Side-chain swaps in a nanobody against an archaeal lipoate–protein ligase

The target was lipoate–protein ligase from a Candidatus Bathyarchaeota archaeon, possibly a single domain of it.

Target sequence: MERSADYKASGGKLVRIRLTEEAGHIRSVRITGDFFLIPEESVGKLEKMLEDTPLREQEIRLLVNRFYSATQAQGAGVTPDDFVKALLATREV

Starting nanobody, numbered sequentially along the chain: QVQLVESGGGLVQPGGSLRLSCAASGFDDSVKAMGWFRQDPGKEREFVAALSLVLDSPAYADSVKGRFTISRDNAKNTLYLQMNNPKPEDTAVYYCARGSSLYRILFGGRGIYWGQGTQVTVSS

The two are predicted to dock like this:
């Protein structure tokens, strides 16, 4: 099943999610938008880390927080909570 | 079926050290995490440590944090658990595990592949 969302972060930046889901788990995900994340390659690690994860808040939040802790990622116009909410927003449509 | 072979178990004194090894057969890019679990007779398997292969970053159960270290050798497809300052309560069968996501290891979900286990006994 394909799912998507365009989520407006609290800082006004766009977080765009395009994912495929199978049996309640993320198969693949692409995270794009006009936010700025340093190091730049960090988004790809977050995408890979989310593969085969249930599309549920508790699990998504744990992994996003783990991603930030492990990579020391810093975002301009986007927070860890924004990514969590953007991913969960794909369930609405 | 994927094979995981644990070794290095045995008898150790409190305050000593022991290093467990887990040899994994085959290369498979779908494996995103590995870990260690342990089990006392008649109890559920208990999470000990995980290593995200995506982040190259460890996670530990509170009961072993600061004493145990998880690591890997990519060239040999081998996962390690260094057990420093073991306590009698660490006595258990230790299992190597692998999964297709860090979620699988941290939450003990379906799709975890297990080794045969290696016994660690910490003398009292």
């Amino acid at each position: 099943m394909e799912r998507s969302a365009d989520y407006k972060a609290s800082g006004g930046k766009l977080v765009r999610i395009r994912l495929t889901e199978e049996a309640g788990h993320i198969r693949s995900v692409r995270i794009t938008g006009d936010f700025f994340l340093i190091p730049e390659e960090s988004v790809g690690k977050l995408e890979k880390m989310l593969e085969d994860t249930p599309l549920r808040e508790q699990e998504i939040r744990l992994l996003v927080n783990r991603f930030y802790s492990a990579t020391q990622a810093q975002g301009a116009g986007v927070t860890p909570d924004d990514f969590v909410k953007a991913l969960l927003a794909t369930r609405e449509v | 079926q994927v094979q995981l072979v644990e070794s290095g178990g045995g008898l150790v004194q409190p305050g000593g050290s022991l290093r467990l090894s887990c040899a994994a057969s085959g290369f498979d890019d779908s494996v995103k995490a590995m870990g260690w679990f342990r089990q006392d007779p008649g109890k559920e398997r208990e999470f000990v440590a995980a290593l995200s292969l995506v982040l190259d970053s460890p996670a530990y159960a509170d009961s072993v944090k600061g004493r145990f270290t998880i690591s890997r050798d990519n060239a040999k497809n081998t996962l390690y658990l260094q057990m420093n300052n073991p306590k009698p309560e660490d006595t258990a069968v230790y299992y190597c595990a692998r999964g297709s996501s860090l979620y699988r290891i941290l939450f003990g979900g379906r799709g975890i592949y297990w080794g045969q286990g290696t016994q660690v006994t910490v003398s009292s």

Every complex described here was modeled, so the structures and binding outcomes are predictions rather than measurements.

We begin with trial 1, Ser57Lys/Ser101Thr, made on the starting nanobody as our template. Ser57 in CDR2 grazed the target's Arg66 and Ala70, while Ser101 in CDR3 lay against target Asp52 and hydrogen-bonded to its backbone. The resulting complex was predicted to be far looser. The model could not place the variant reliably. Threonine kept the hydroxyl, but its extra methyl may have crowded the target loop, or the lysine may have been repelled by Arg66.

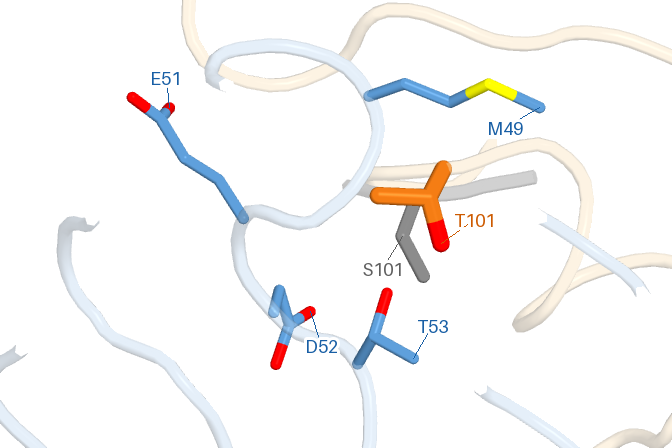
Ser101Thr overlaid on the template's pose near target Met49, Glu51, Asp52 and Thr53, with the old side chain gray, the new one orange and the target blue. Here and below, any dashes link polar atoms that lie close in one sampled model; a bond that most other predictions lack is treated as absent in the text.

Trial 2 was Val31Ile/Phe107Arg/Gly108Asp. Only Phe107, in CDR3, had steady contacts, resting on the target's helical Glu59 and Leu62. These swaps were predicted to benefit binding, and the variant became the template. Arg107 kept both contacts, reached target Gln58 and formed a salt bridge with Glu59, while the other new residues stayed off the target. Arginine can lay its stem on a leucine and offer its charge to a glutamate, a plausible reason for the gain, though it was not tested alone.

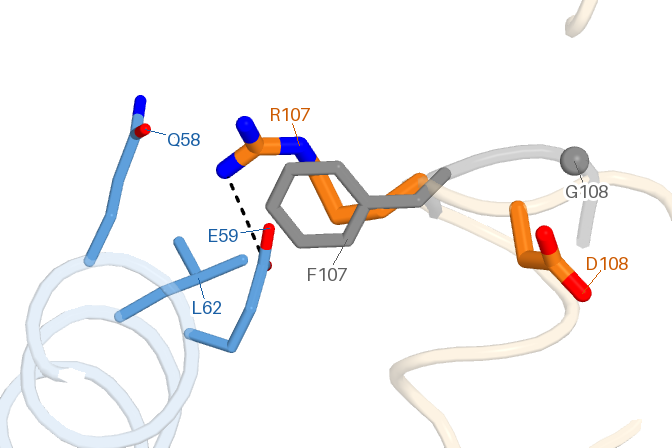
Phe107Arg/Gly108Asp with target Gln58, Glu59 and Leu62.

In trial 3 came Val54Thr/Ala59Gln/Ser100Asn. Val54 in CDR2 sat against the target's helical Lys45, Lys48 and Met49, Ala59 brushed target Arg66, and Ser100 hydrogen-bonded to target Asp52. Predicted affinity dropped sharply, and no dependable arrangement emerged. Perhaps threonine was too polar for the methionine and lysine stems, or asparagine disturbed the hydrogen bond.

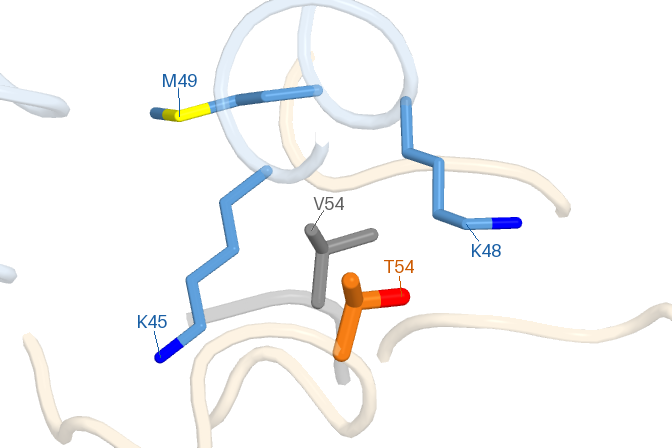
Val54Thr with target Lys45, Lys48 and Met49.

Trial 4 combined Leu55Met/Ser101Ala/Tyr103Thr. Leu55 nestled among the target's Lys45, Met49, Phe67 and Ala70, Ser101 held target Asp52, and Tyr103 lay across target His25, Pro54 and Glu59. The modeled complex was likely much looser than the template's, and its geometry was uncertain. Losing a hydroxyl and an aromatic ring while reshaping a hydrophobic contact left us several possible causes.

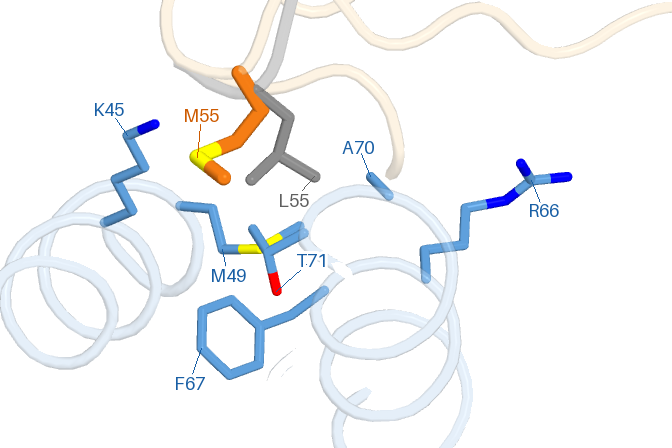
Leu55Met overlaid on the template's pose, with target Lys45, Met49, Phe67 and Ala70 among its neighbors.

Trial 5, Tyr103Phe/Arg104Lys/Arg107Glu, stayed within CDR3. Tyr103 covered the target's His25, Pro54 and Glu59, while Arg104 and Arg107 made salt bridges to target Asp52 and Glu59, respectively. The swaps were predicted to be very harmful to binding, and the model found no convincing fit. Putting a glutamate opposite Glu59 could have turned attraction into repulsion, although the two subtler swaps may also have mattered.

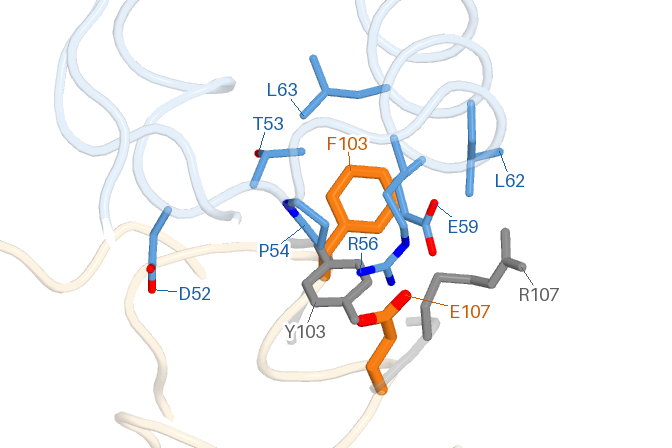
Tyr103Phe/Arg107Glu with target residues including Asp52, Pro54, Glu59 and Leu62.

For trial 6 we have Val54Ser/Leu55Lys/Ser101Arg. Val54 and Leu55 shared the patch around the target's Met49, and Ser101 bonded to the backbone of target Asp52. Computed affinity fell steeply, with no trustworthy contacts to inspect. Polar and charged groups probably suited that greasy, lysine-flanked patch poorly, and arginine may have been too large to replace serine.

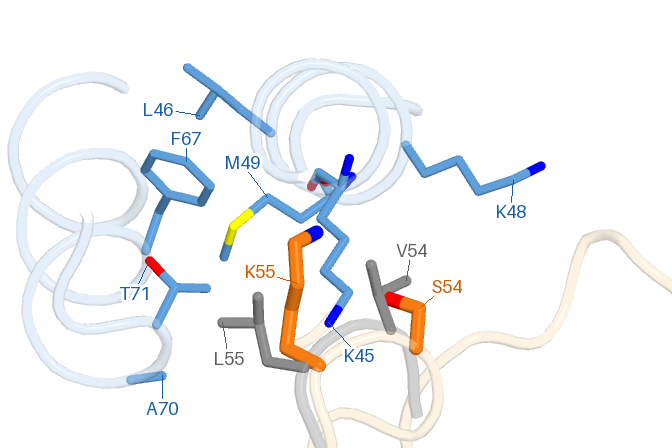
Val54Ser/Leu55Lys overlaid on the template's pose near target Lys45, Lys48, Met49 and Phe67.

Trial 7 paired Val54Ile/Gly111Tyr. Val54 touched the target's Lys45, Lys48 and Met49, whereas Gly111 in CDR3 had no lasting contact. This complex was expected to be far looser, and its orientation was unresolved. The template's contacts offered little explanation, though replacing a flexible glycine could have altered the loop.

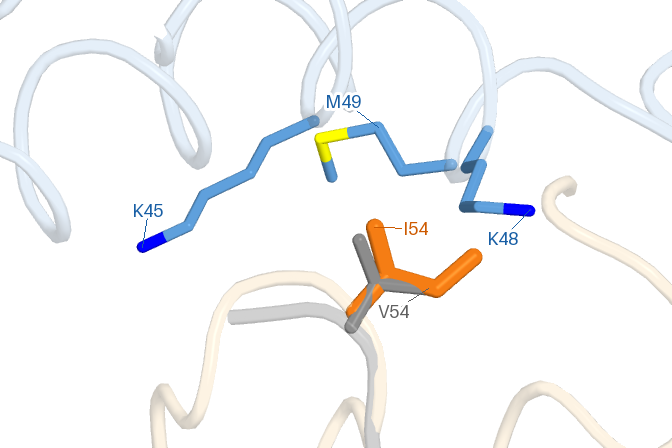
Val54Ile overlaid on the template's pose beside target Lys45, Lys48 and Met49.

Trial 8 tested Met34Leu/Val54Ile. Met34 in CDR1 stood clear of the target, and Val54 had the same partners as before. For predicted binding the pair was inconsequential, so the template stayed. Ile54 retained valine's contacts and Leu34 made none. At target Arg66, the binder gained a backbone hydrogen bond through Pro58 and lost contact through Leu106. Isoleucine thus seemed tolerable, which pointed to Tyr111, alone or in combination, as the trouble in trial 7.

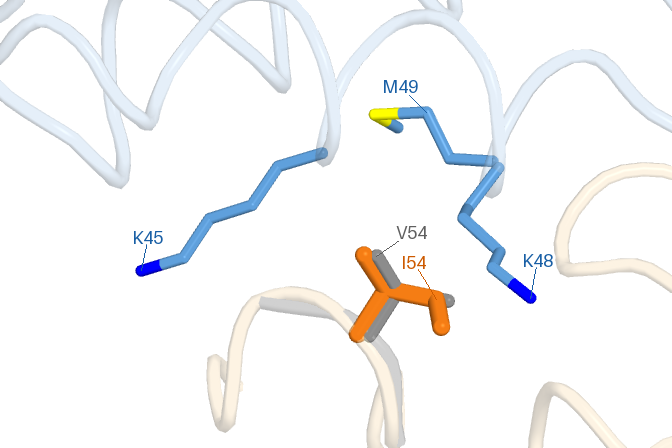
Val54Ile with target Lys45, Lys48 and Met49.

Trial 9 brought Val54Pro/Leu55Ile/Tyr103Arg. The first two residues covered the target's Met49 patch, and Tyr103 leaned on target His25, Pro54 and Glu59. Predicted affinity went far down, and the binder had no well-defined placement. Proline and a beta-branched neighbor may have distorted CDR2, and arginine may have been a poor substitute for a ring against Pro54.

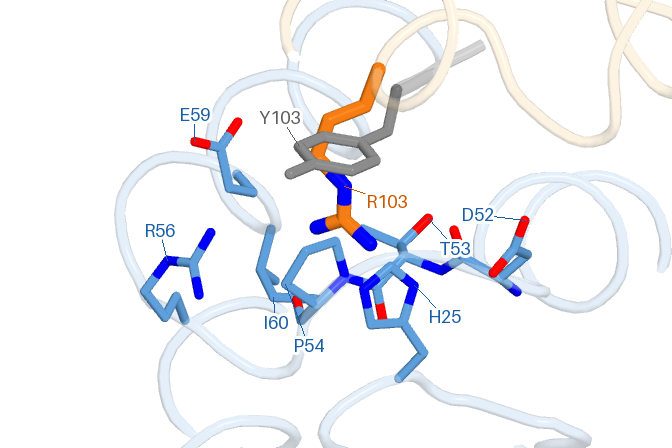
Tyr103Arg overlaid on the template's pose near target His25, Pro54 and Glu59.

In trial 10 the swaps were Arg107Phe/Gly111Glu. Arg107 touched the target's Gln58, Glu59 and Leu62, with its salt bridge to Glu59, and Gly111 had no steady partner. The complex was predicted to be much looser, with no credible docking. Phenylalanine could not form the salt bridge, but the starting design had accommodated it, so Glu111 may well have contributed.

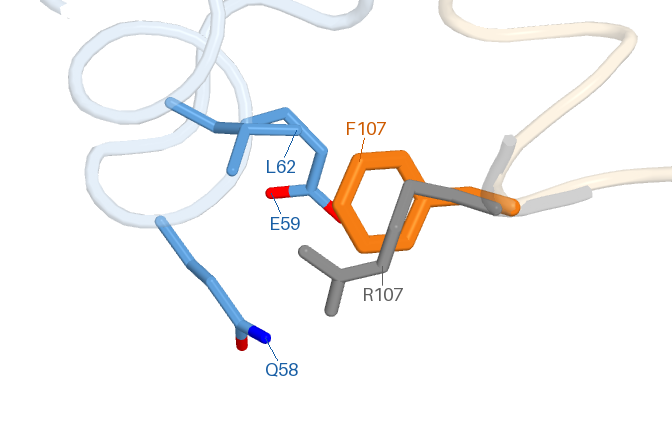
Arg107Phe with target Gln58, Glu59 and Leu62.

Trial 11 was Val54Ile/Gly109Pro. Val54 rested on the target's Lys45, Lys48 and Met49, while Gly109 in CDR3 stayed off the surface. The pair was beneficial for modeled binding and gave us a new template. Ile54 touched the two lysines but no longer Met49, Pro109 made no steady contact, and Tyr103 picked up target Thr53. Since Ile54 had brought no gain in trial 8, proline may have helped by stiffening CDR3, though we never saw it alone.

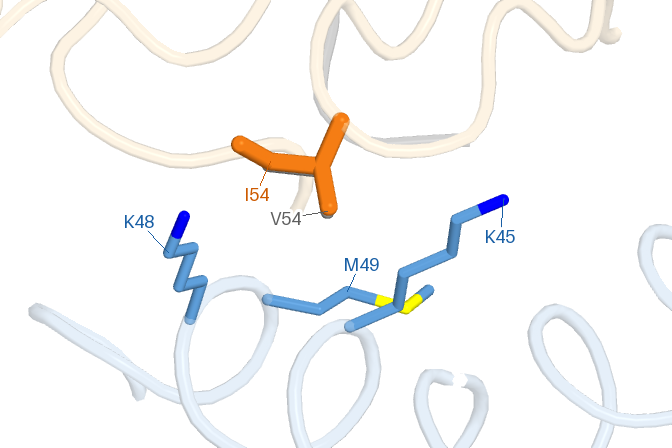
Val54Ile beside target Lys45, Lys48 and Met49.

Trial 12 tried Tyr103Phe/Leu106Ile. Tyr103 now spanned the target's His25, Thr53, Pro54 and Glu59, and Leu106 lay against target Arg66. Computed affinity declined greatly, and the model could not settle on a complex. Modest as these swaps looked, either the tyrosine's hydroxyl or the leucine's shape may have been important.

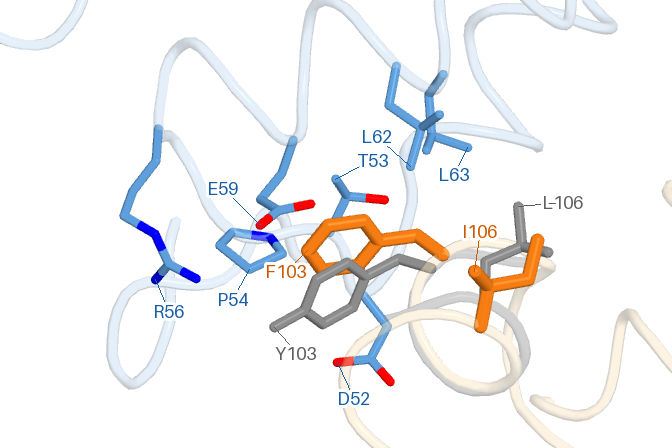
Tyr103Phe/Leu106Ile overlaid on the template's pose near target Thr53, Pro54, Glu59 and Leu62.

Trial 13 introduced Arg107Phe/Gly111Tyr/Ile112Leu. Arg107 touched the target's Leu62 and paired with its Glu59, and the other two residues had no stable contacts. The complex was likely looser than the template's, by prediction. Phe107 still touched both partners but lacked the salt bridge, Tyr111 and Leu112 stayed off the target, and Leu55 lost target Lys45. The missing charge pair seemed the simplest explanation.

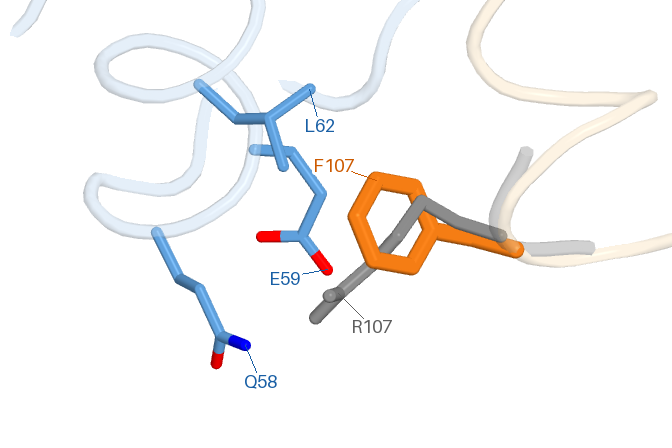
Arg107Phe beside target Gln58, Glu59 and Leu62.

With trial 14 we come to Ile54Phe/Ser57Val/Ser101Thr. Ile54 lay on the target's Lys45 and Lys48, Ser57 skimmed target Ala70, and Ser101 bonded to target Asp52. The swaps did great harm to predicted binding and left the contacts unknown. Phenylalanine may have been too bulky against the helix. Thr101 also recurred from trial 1, but both times Ser57 changed with it.

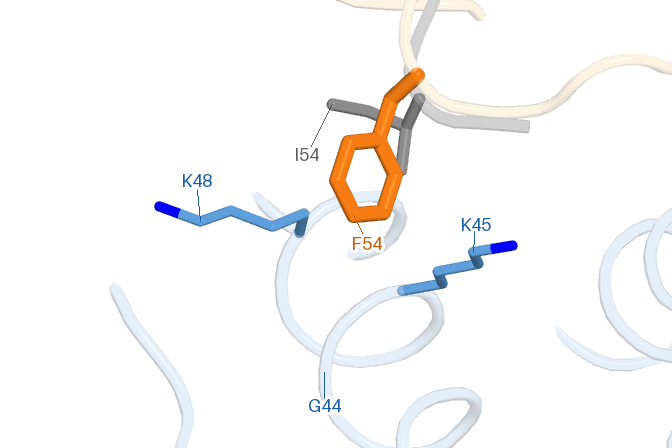
Ile54Phe with target Gly44, Lys45 and Lys48.

Trial 15 was Asp29Ser/Gly111Tyr/Ile112Leu, covering one CDR1 and two CDR3 residues, none in steady contact with the target. Predicted affinity moved upward, and this became the template. The new residues made no steady contacts either, while Leu102 lost target Leu63 and Tyr103 lost target Thr53, so contacts did not explain the gain. Tyr111 was evidently acceptable in this setting, unlike that of trial 7. Sharing Tyr111 and Leu112 with trial 13 also strengthened the case for Arg107, although Ser29 was a second difference.

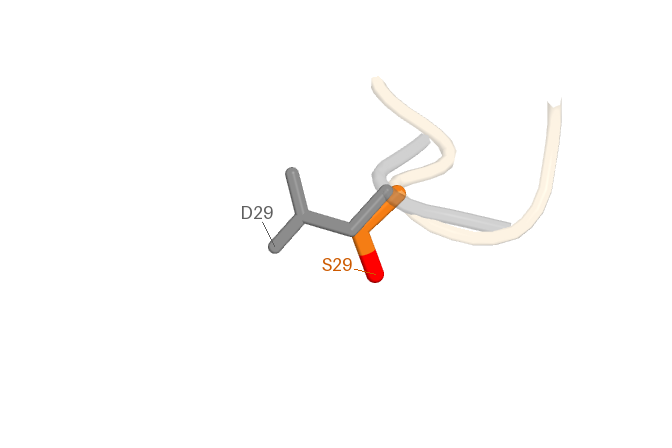
Asp29Ser, with no target residue close enough to be drawn.

Trial 16 made the swaps Pro58Asp/Leu102Tyr/Arg104Lys. Pro58 lightly touched the target's Arg66, Leu102 grazed its Met49 and Arg66, and Arg104 formed a salt bridge with its Asp52. The predicted complex was far looser and could not be reliably positioned. Lysine kept the charge but may have lacked arginine's reach and hydrogen-bonding geometry. As in trial 5, its companions could equally have been responsible.

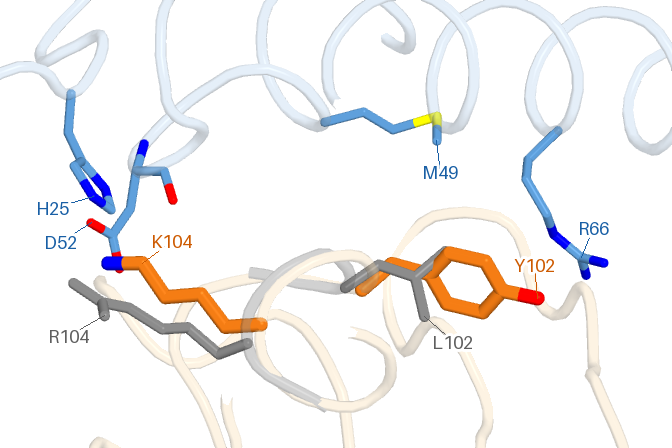
Leu102Tyr/Arg104Lys overlaid on the template's pose near target His25, Met49, Asp52 and Arg66.

The best design overall was therefore that of trial 15, carrying Asp29Ser/Val31Ile/Val54Ile/Phe107Arg/Gly108Asp/Gly109Pro/Gly111Tyr/Ile112Leu. It was predicted to bind far better than the starting nanobody, with a confidently modeled interface.

Its sequence: QVQLVESGGGLVQPGGSLRLSCAASGFDSSIKAMGWFRQDPGKEREFVAALSLILDSPAYADSVKGRFTISRDNAKNTLYLQMNNPKPEDTAVYYCARGSSLYRILRDPRYLYWGQGTQVTVSS

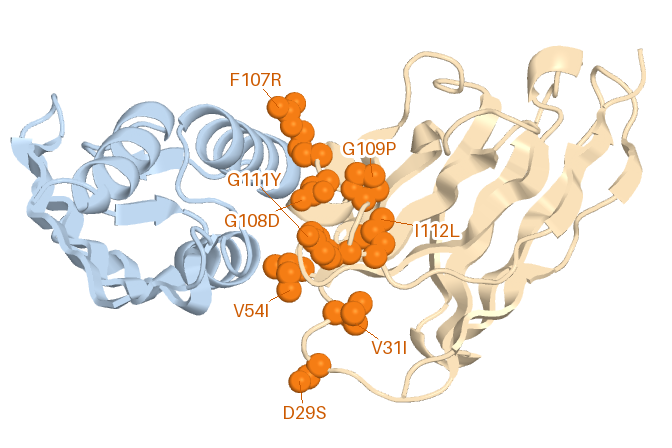
The whole final complex, with the target pale blue, the binder pale orange and side chains differing from the start as orange spheres.

So what did this target want? The predictions favored positive partners for its acidic residues, with binder Lys32 at Glu51, Arg104 at Asp52 and Arg107 at Glu59 and Leu62. They favored small hydroxyl side chains at binder positions 100 and 101 to hydrogen-bond with Asp52, and tyrosine at 103 across the target's His25, Pro54 and Glu59. For the helical patch of target Lys45, Lys48, Met49, Phe67 and Ala70, they favored aliphatic residues, valine or isoleucine at binder position 54 and leucine at 55.

They disfavored variants with polar residues, proline or an aromatic ring on that patch, without arginine at 107, or with replacements for Ser100, Ser101, Tyr103 or Arg104, even conservative ones. Those warnings all came from grouped swaps, so individual blame remained uncertain. Every predicted gain also included swaps away from the interface, making the noncontacting parts of CDR1 and CDR3 worth exploring while the contact residues stay in place.